A binder for this site on the transcriptional regulator MraZ faces a mixed chemical problem. The surface offers aromatic and aliphatic side chains on several helices, a loop with backbone groups available for hydrogen bonding, and charges of both signs. Covering the nonpolar patches can be favorable, but any polar group buried along the way needs a partner to replace the water it loses.

The target sequence is: MFLGEYRAKLDSKGRVCFPAPLRRQDDSEVRGSYVLKRGAFGKHLVIYTSEEFYRQVELVKAQVNRYSKEGDAFIREFYKNTEEQVLDPSDRLLLSKRNLEFLGGGSEVVFLGRGDSLEIWSAAEYDRAQMDPEAYAALTEKMLGDAKGMEG

The starting design, a 66-residue minibinder that meets the site with two helices, is: MEGLSKEEKIQVYFKMFPGFAKGFDESLAALKKAGASEDEIAKLRYATQLIYDDLQDEFINFLRKQ

A model of the two together, with the target as the first chain:
């Protein structure tokens, strides 16, 4: 379970020290192995431990008919733009050039714990993206209403 | 969703995911046309992503309970 918000600096090679508090929260069997995915709408990465990522893959495969058009499309999206990374001996996570470009640049990132996953944002983009609680609540209500209208 | 089979519920989730994507694209286009700042666009993107992530978590949890 990943919790908390931590800032860290990228080095010139695109590496960042994985925050020690989050490292200690990794209880997977093969610690320090991660799958990085791109956020669907944002300029951030979503990160799972490799153990959790493959557990979710197996769960989806077991419950979803991958031979149907819809099931196949969902599984394809699930794997889209993934990159597996193992922390180096100094507990640094390498961000590929493509993922650094996706984040939008800068030399500082924010790690944000989200329970079964965590996120990495450029610090500038994260700070720009913050929204009032009241504005967030109003937007959430509107977008959930629109998505529920698509249930049929 | 009363009366829906497991498979039918899965299809509802499959419709909801692209529904968020379409809603985002339309909202983004409208904001850009109206002259929205980069800050306003970033806030829409962030909020949309949080909601989408919550929906994905709900779907995974639904599957775990089956």
């Amino acid at each position: 379970m990943f919790l908390g918000e931590y800032r860290a600096k990228l080095d010139s090679k695109g590496r960042v020290c994985f925050p020690a508090p989050l490292r200690r929260q990794d209880d997977s069997e093969v610690r320090g192995s991660y799958v990085l995915k791109r956020g669907a709408f944002g300029k951030h990465l979503v990160i799972y431990t490799s153990e959790e990522f493959y557990r979710q893959v197996e769960l989806v495969k077991a419950q979803v008919n991958r031979y149907s058009k819809e099931g196949d499309a969902f599984i394809r999206e699930f794997y889209k733009n993934t990159e597996e990374q193992v922390l180096d001996p100094s507990d640094r996570l390498l961000l590929s050039k493509r993922n650094l470009e996706f984040l939008g640049g800068g030399s500082e990132v924010v790690f944000l714990g989200r329970g079964d996953s965590l996120e990495i944002w450029s610090a500038a983009e994260y700070d720009r993206a913050q929204m009032d609680p009241e504005a967030y609540a109003a937007l959430t209500e509107k977008m959930l209403g629109d998505a529920k209208g698509m249930e049929g | 969703m009363e009366g829906l089979s497991k498979e039918e519920k899965i299809q509802v989730y499959f419709k909801m995911f692209p529904g968020f994507a379409k809603g985002f694209d339309e909202s983004l286009a409208a904001l850009k046309k109206a002259g929205a700042s980069e800050d306003e666009i970033a806030k829409l993107r962030y909020a949309t992503q949080l909601i989408y992530d919550d929906l994905q978590d709900e779907f995974i949890n639904f599957l775990r309970k089956q």

Every structure and every effect of a sequence change here is inferred by computation, not measured. Each mutant is made from the current lead and compared with it, beginning with the starting design.

What happens when I51Q puts a polar amide on the binder's second helix?

Result: The mutant is a poorer predicted binder. I51 rests against target T140 and M143, whereas the glutamine mutant cannot be placed reliably on the target. An amide probably loses water here without finding good hydrogen bonds in return.

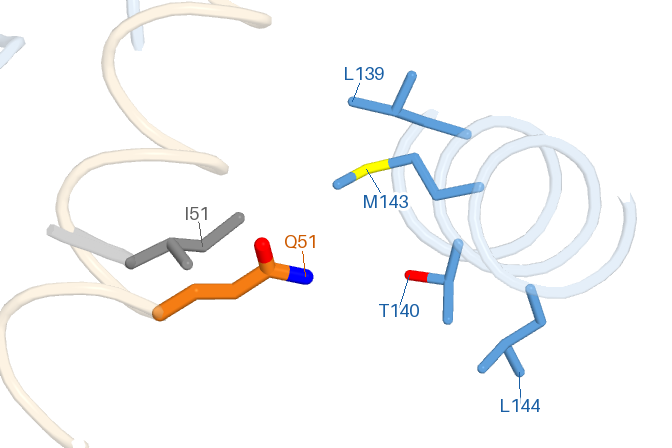
I51Q is shown near target L139, T140, M143 and L144, with the old side chain gray, the new one orange and target residues blue. Each close-up shows one of several predicted models, with close polar atoms joined by dashes; the text follows the consensus of the predictions, so the two can differ.

How does a negative charge fare at the same position, in I51E?

Result: The predicted loss is large. Again no dependable binding arrangement emerges. A carboxylate is harder to strip of water than an amide, which may explain the heavier penalty beside target T140 and M143.

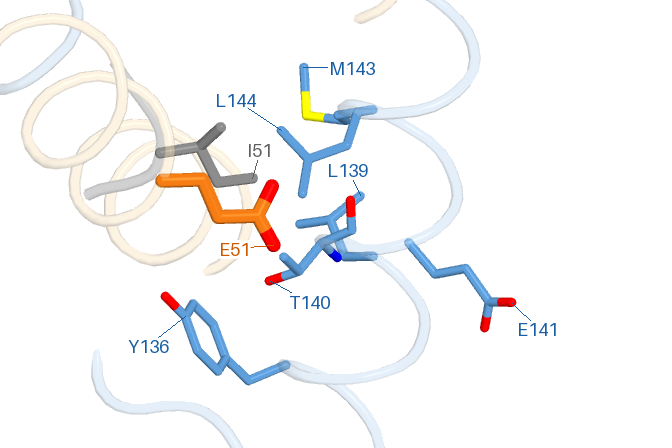
I51E is laid onto the earlier design's pose, near target Y136, T140 and M143.

On the first helix, what comes of trading a ring for a branched chain with F20I?

Result: This mutant outperforms in silico and becomes the current lead. F20 contacts target M143, while I20 contacts target F41. Both side chains are hydrophobic, so the gain plausibly comes from shape, with isoleucine joining the binder residues around the F41 ring.

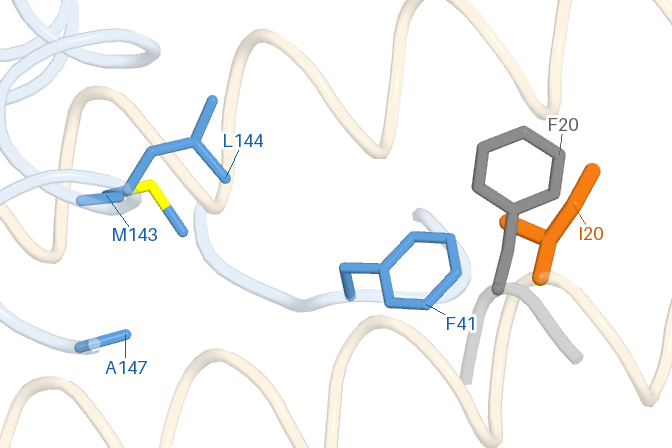
F20I is shown with target F41, M143, L144 and A147.

Near the end of the second helix, what does R64Y do?

Result: It is expected to be a much weaker binder. R64 forms salt bridges with target E52 and D116 and lies against L59. The mutant's placement is uncertain, but a neutral tyrosine cannot supply those charge pairs, which is a likely cause.

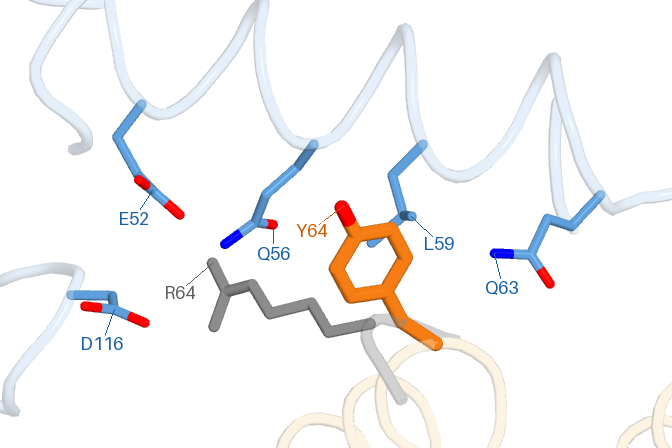
R64Y is overlaid on the earlier pose, beside target E52, L59 and D116.

What follows when F59H exchanges one aromatic ring for another on that helix?

Result: The mutant underperforms badly in silico. F59 sits against target F74, and with histidine no convincing complex is predicted. The smaller, more polar imidazole is presumably a poor partner for this hydrophobic patch.

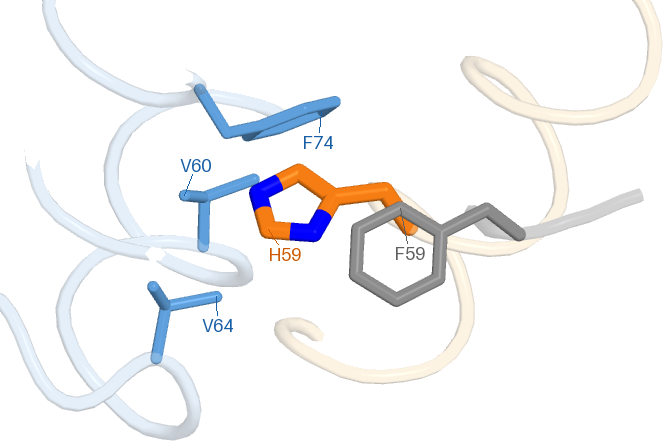
F59H is laid onto the earlier pose, with target V60, V64 and F74.

Does shortening the binder's terminal side chain with Q66N make a difference?

Result: Predicted binding is essentially unchanged, and the current lead keeps Q66. Glutamine only grazes target Q63, and asparagine has no lasting contact, so little seems to be at stake. Elsewhere, binder Y52 loses target A40 and binder R64 approaches the like-charged target R55, with no evident net effect.

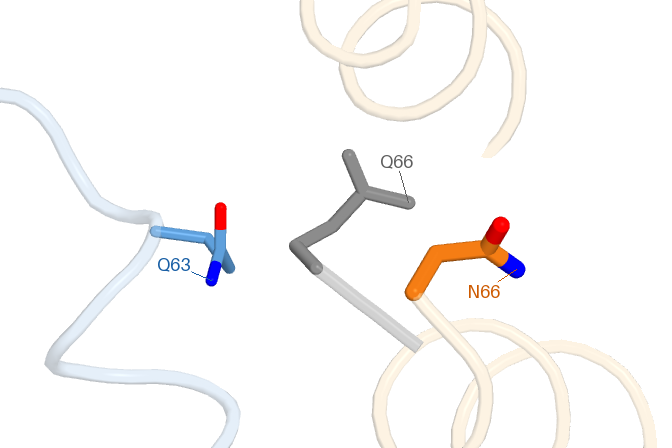
Q66N is shown beside target Q63.

What about reversing a charge early in the second helix, with E40K?

Result: This is a far poorer predicted binder, with no trustworthy placement. E40 has no persistent target partner, so the contacts do not explain the result. Repulsion from nearby target K142 is only a possibility.

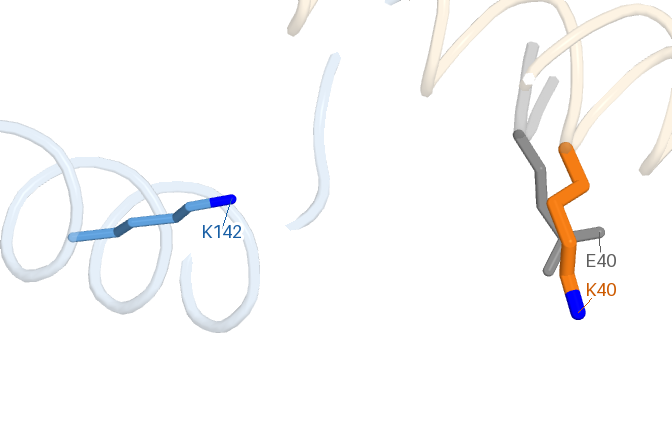
E40K is shown with target K142.

And if that position takes a large, neutral ring, as in E40W?

Result: Another large predicted loss follows, again without a reliable complex. Repulsion cannot account for tryptophan. Both substitutions remove a negative charge, so glutamate may contribute through longer-range attraction or by supporting the binder's own structure.

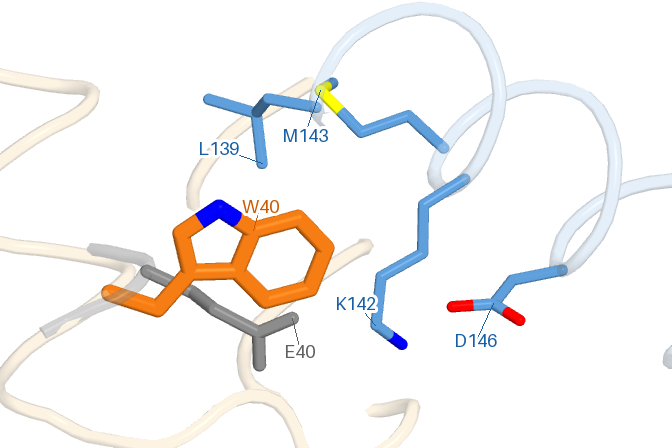
E40W is overlaid on the earlier pose, near target L139, K142, M143 and D146.

Two residues along, how does the longer side chain of A42M fare?

Result: The predicted gain is large, and M42 joins I20 in the current lead. A42 touches target R128 and A129, whereas methionine reaches target K43, in the loop that carries F41. Its flexible chain may lie along the hydrocarbon part of that lysine. Other shifts could also matter: binder I10 gains target V64 and binder I60 gains F78, while binder I20, K43 and Y52 lose target F41, A129 and A40, respectively.

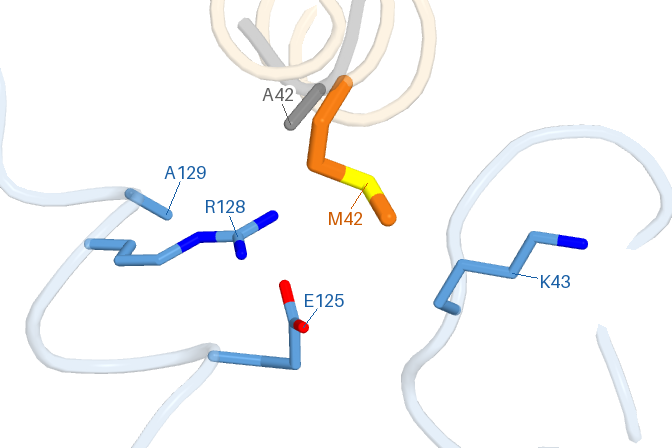
A42M is shown among target K43, E125, R128 and A129.

Next door, what happens when the binder's own lysine turns hydrophobic in K43L?

Result: A much weaker binder is expected. The lysine only brushes target R128 and M131, while leucine settles against M131, and binder I60 loses target F78. These small changes hardly explain so large a drop; the lysine's charge or its affinity for water may matter.

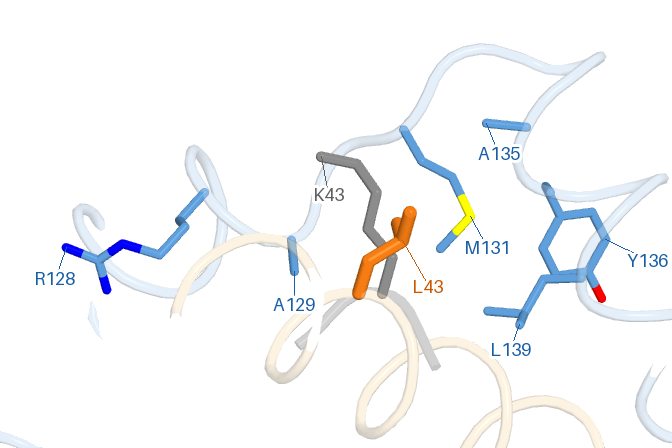
K43L is shown with target R128, A129, M131 and L139.

What is the effect of trimming one carbon from the second helix with I60V?

Result: The mutant underperforms in silico. I60 spans target Q56 and F78, but valine reaches only Q56. Binder M42 and K43 both pick up target A129, apparently too little to offset the shorter reach.

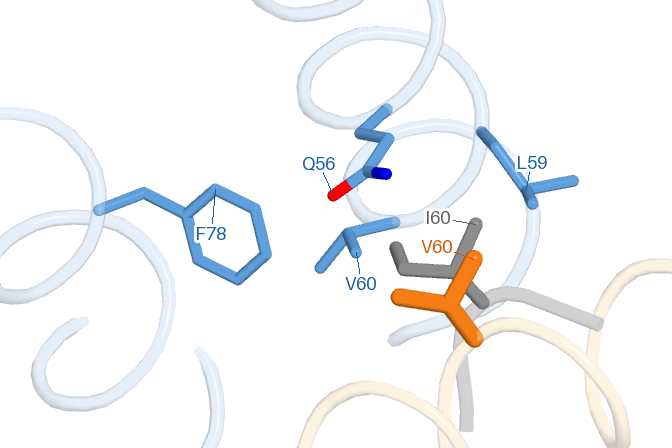
I60V is shown with target Q56, L59, V60 and F78.

In the middle of that helix, how does Y52N compare with the current lead?

Result: It is a far poorer predicted binder. Y52 leans on target F41, and the asparagine mutant has no well-defined position on the target. A short amide probably cannot replace the broad surface that tyrosine offers the ring.

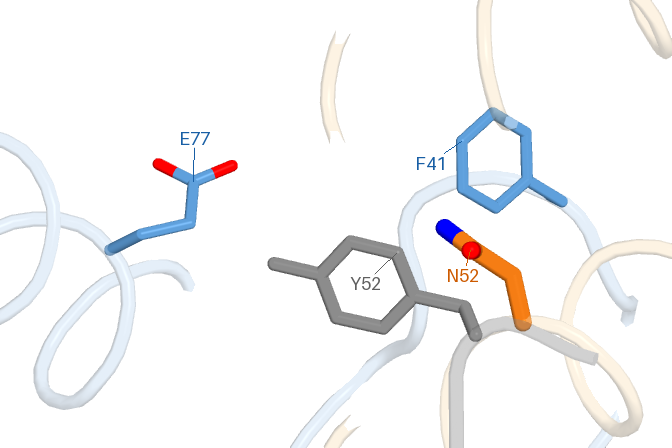
Y52N is laid onto the earlier pose, beside target F41 and E77.

Back on the first helix, what does a flexible chain do in place of a ring, in F17M?

Result: There is a predicted loss. Both residues contact target F74, while in the mutant binder I20 regains target F41 and binder I10 loses V64. Phenylalanine may simply make the better contact, since its rigid ring gives up less freedom on binding.

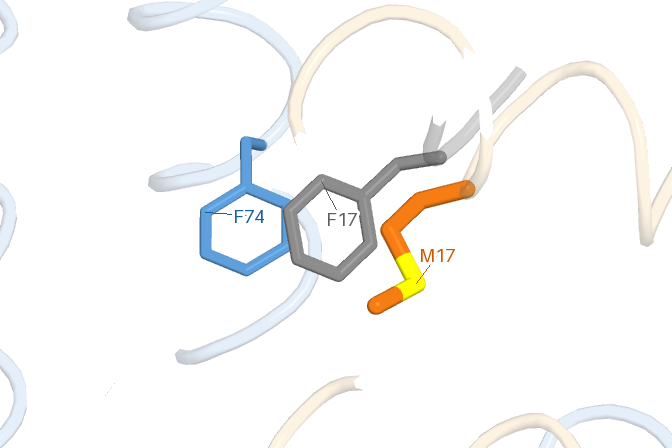
F17M is shown against target F74.

One turn away, what comes of replacing another ring, with F14L?

Result: The mutant is expected to be a stronger binder, and L14 is carried forward with I20 and M42. Leucine keeps phenylalanine's contacts with target V64, E70 and F74 but drops G71. Binder Q56 now meets target F74, binder F59 meets V64, and the backbone of binder L63 hydrogen-bonds to Q63, although binder I10 and I60 lose V64 and F78. The smaller side chain may let the second helix seat better.

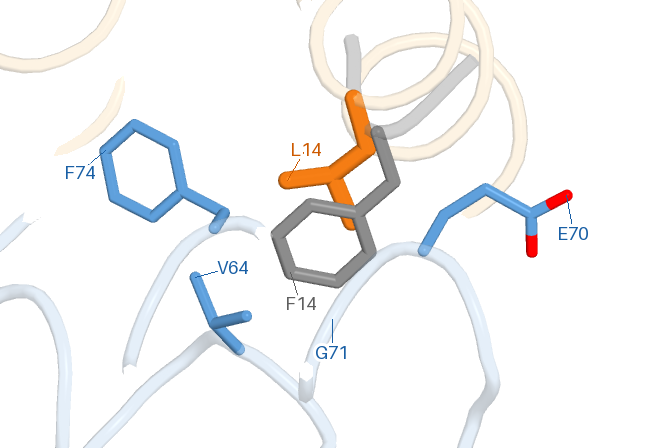
F14L is shown with target V64, E70, G71 and F74.

What happens when R45E swaps a positive charge for a negative one on the second helix?

Result: The predicted loss is severe. R45 lies against target F41 and hydrogen-bonds to its backbone, whereas E45 holds no stable contact. The binder shifts, parting its L14 from target E70 and its M42 from target K43. Glutamate cannot donate arginine's hydrogen bond, which suggests that an anchor is lost.

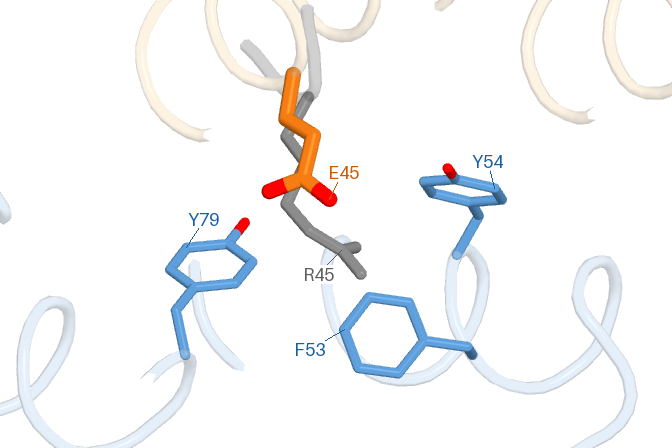
R45E is shown with the old binder laid onto the new pose, near target F53, Y54 and Y79.

Returning to binder position 51, how does the nonpolar substitution I51M fare?

Result: It yields a poorer predicted binder. In the current lead, I51 contacts target Y136, L139 and T140; methionine instead meets T140, M143 and L144. Binder D54 loses its hydrogen bond to target Y136, and binder M16 and L63 lose A147 and L59. Together with the glutamine and glutamate mutants, this suggests that the site prefers isoleucine's compact shape as well as its hydrophobicity.

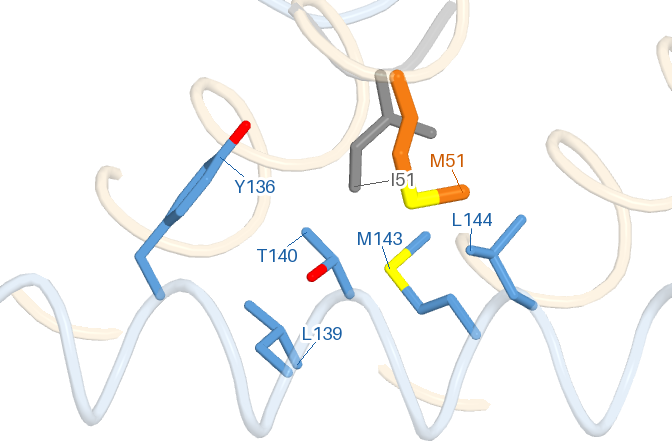
I51M is shown among target Y136, L139, T140, M143 and L144.

Near the start of the second helix, what does D39V change?

Result: The mutant underperforms by a wide margin in silico. D39 forms a salt bridge with target R128, and the valine mutant cannot be positioned with confidence. Losing the charge pair is the simplest explanation, though valine's modest helix propensity may contribute.

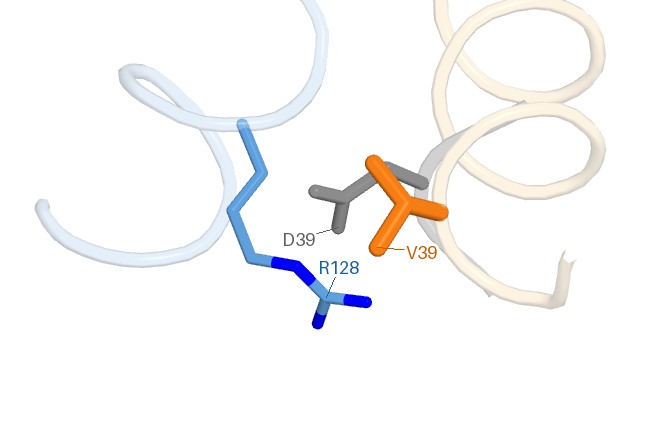
D39V is overlaid on the earlier pose, beside target R128.

What if binder position 14 takes a phenol ring, in L14Y?

Result: A large predicted loss follows. L14 fits against target V64, E70 and F74, while tyrosine leaves the complex poorly defined. Since leucine also outranks phenylalanine, ring bulk is a plausible problem, perhaps compounded by burying a hydroxyl.

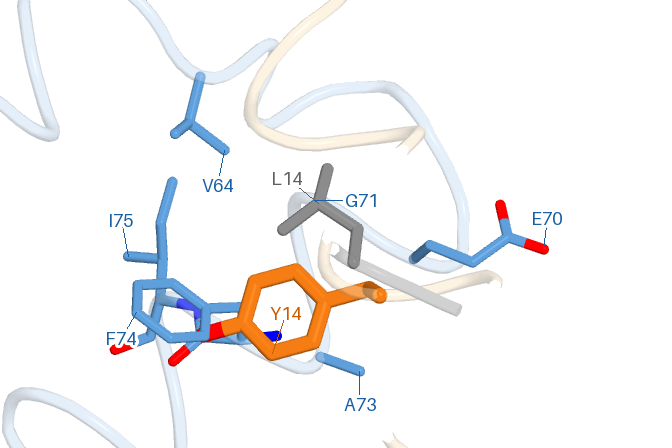
L14Y is laid onto the earlier pose, near target V64, E70, G71 and F74.

At the far end of the second helix, how does the larger hydrophobic surface of L63W fare?

Result: It is expected to be a much weaker binder. L63 nestles among target L59, V60 and Q63, with a backbone hydrogen bond to Q63. No reliable arrangement emerges for tryptophan, whose indole may be too large for that space.

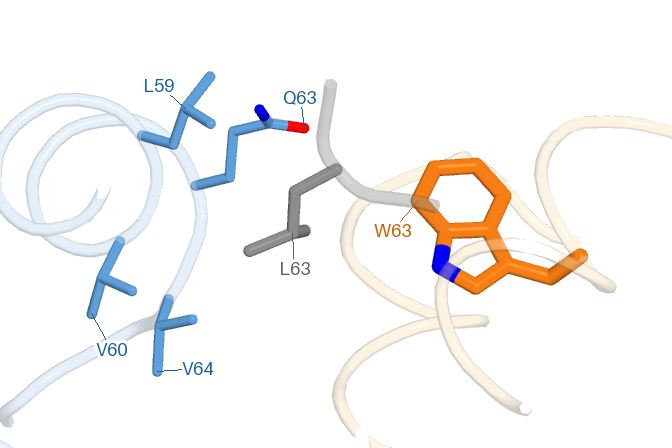
L63W is overlaid on the earlier pose, with target L59, V60, Q63 and V64.

The best design of the series combines F14L, F20I and A42M. It is a far better predicted binder than the start, and its interface is modelled with confidence.

Its sequence is: MEGLSKEEKIQVYLKMFPGIAKGFDESLAALKKAGASEDEIMKLRYATQLIYDDLQDEFINFLRKQ

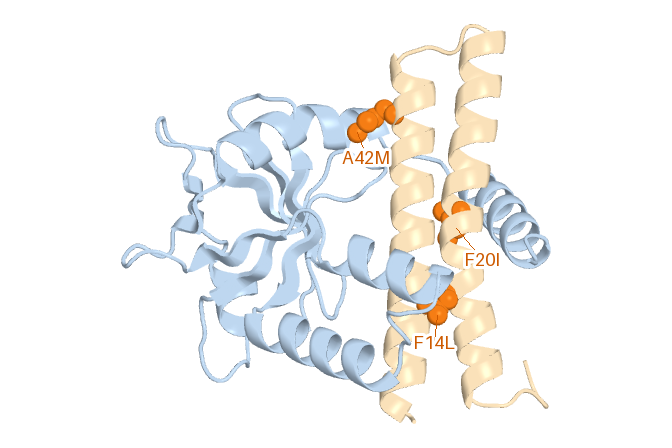
The whole final complex shows the target in pale blue and the binder in pale orange, with side chains that differ from the start as orange spheres.

What, then, does this target want from a binder? Around the target's F41 loop, the predictions favor an aromatic residue at binder position 52, arginine at 45, and methionine at 42 to reach target K43. Binder Q49 also hydrogen-bonds to that loop's backbone, though no mutant tests it. On the patch running from target L59 to F78, they favor phenylalanine at 17 and 59, leucine at 14 and 63, and isoleucine at 60. Isoleucine also suits 51 and 20, which in the final model face the target helix bearing Y136 and L144.

Among the charged positions, the predictions favor an acid at 39 opposite target R128 and a base at 64 opposite target E52, and they support keeping binder E40 and K43 despite their sparse contacts. They argue against polar replacements at 51 and 59, a small amide at 52, bulky rings at 14 and 63, a shorter chain at 60, and a reversed charge at 45.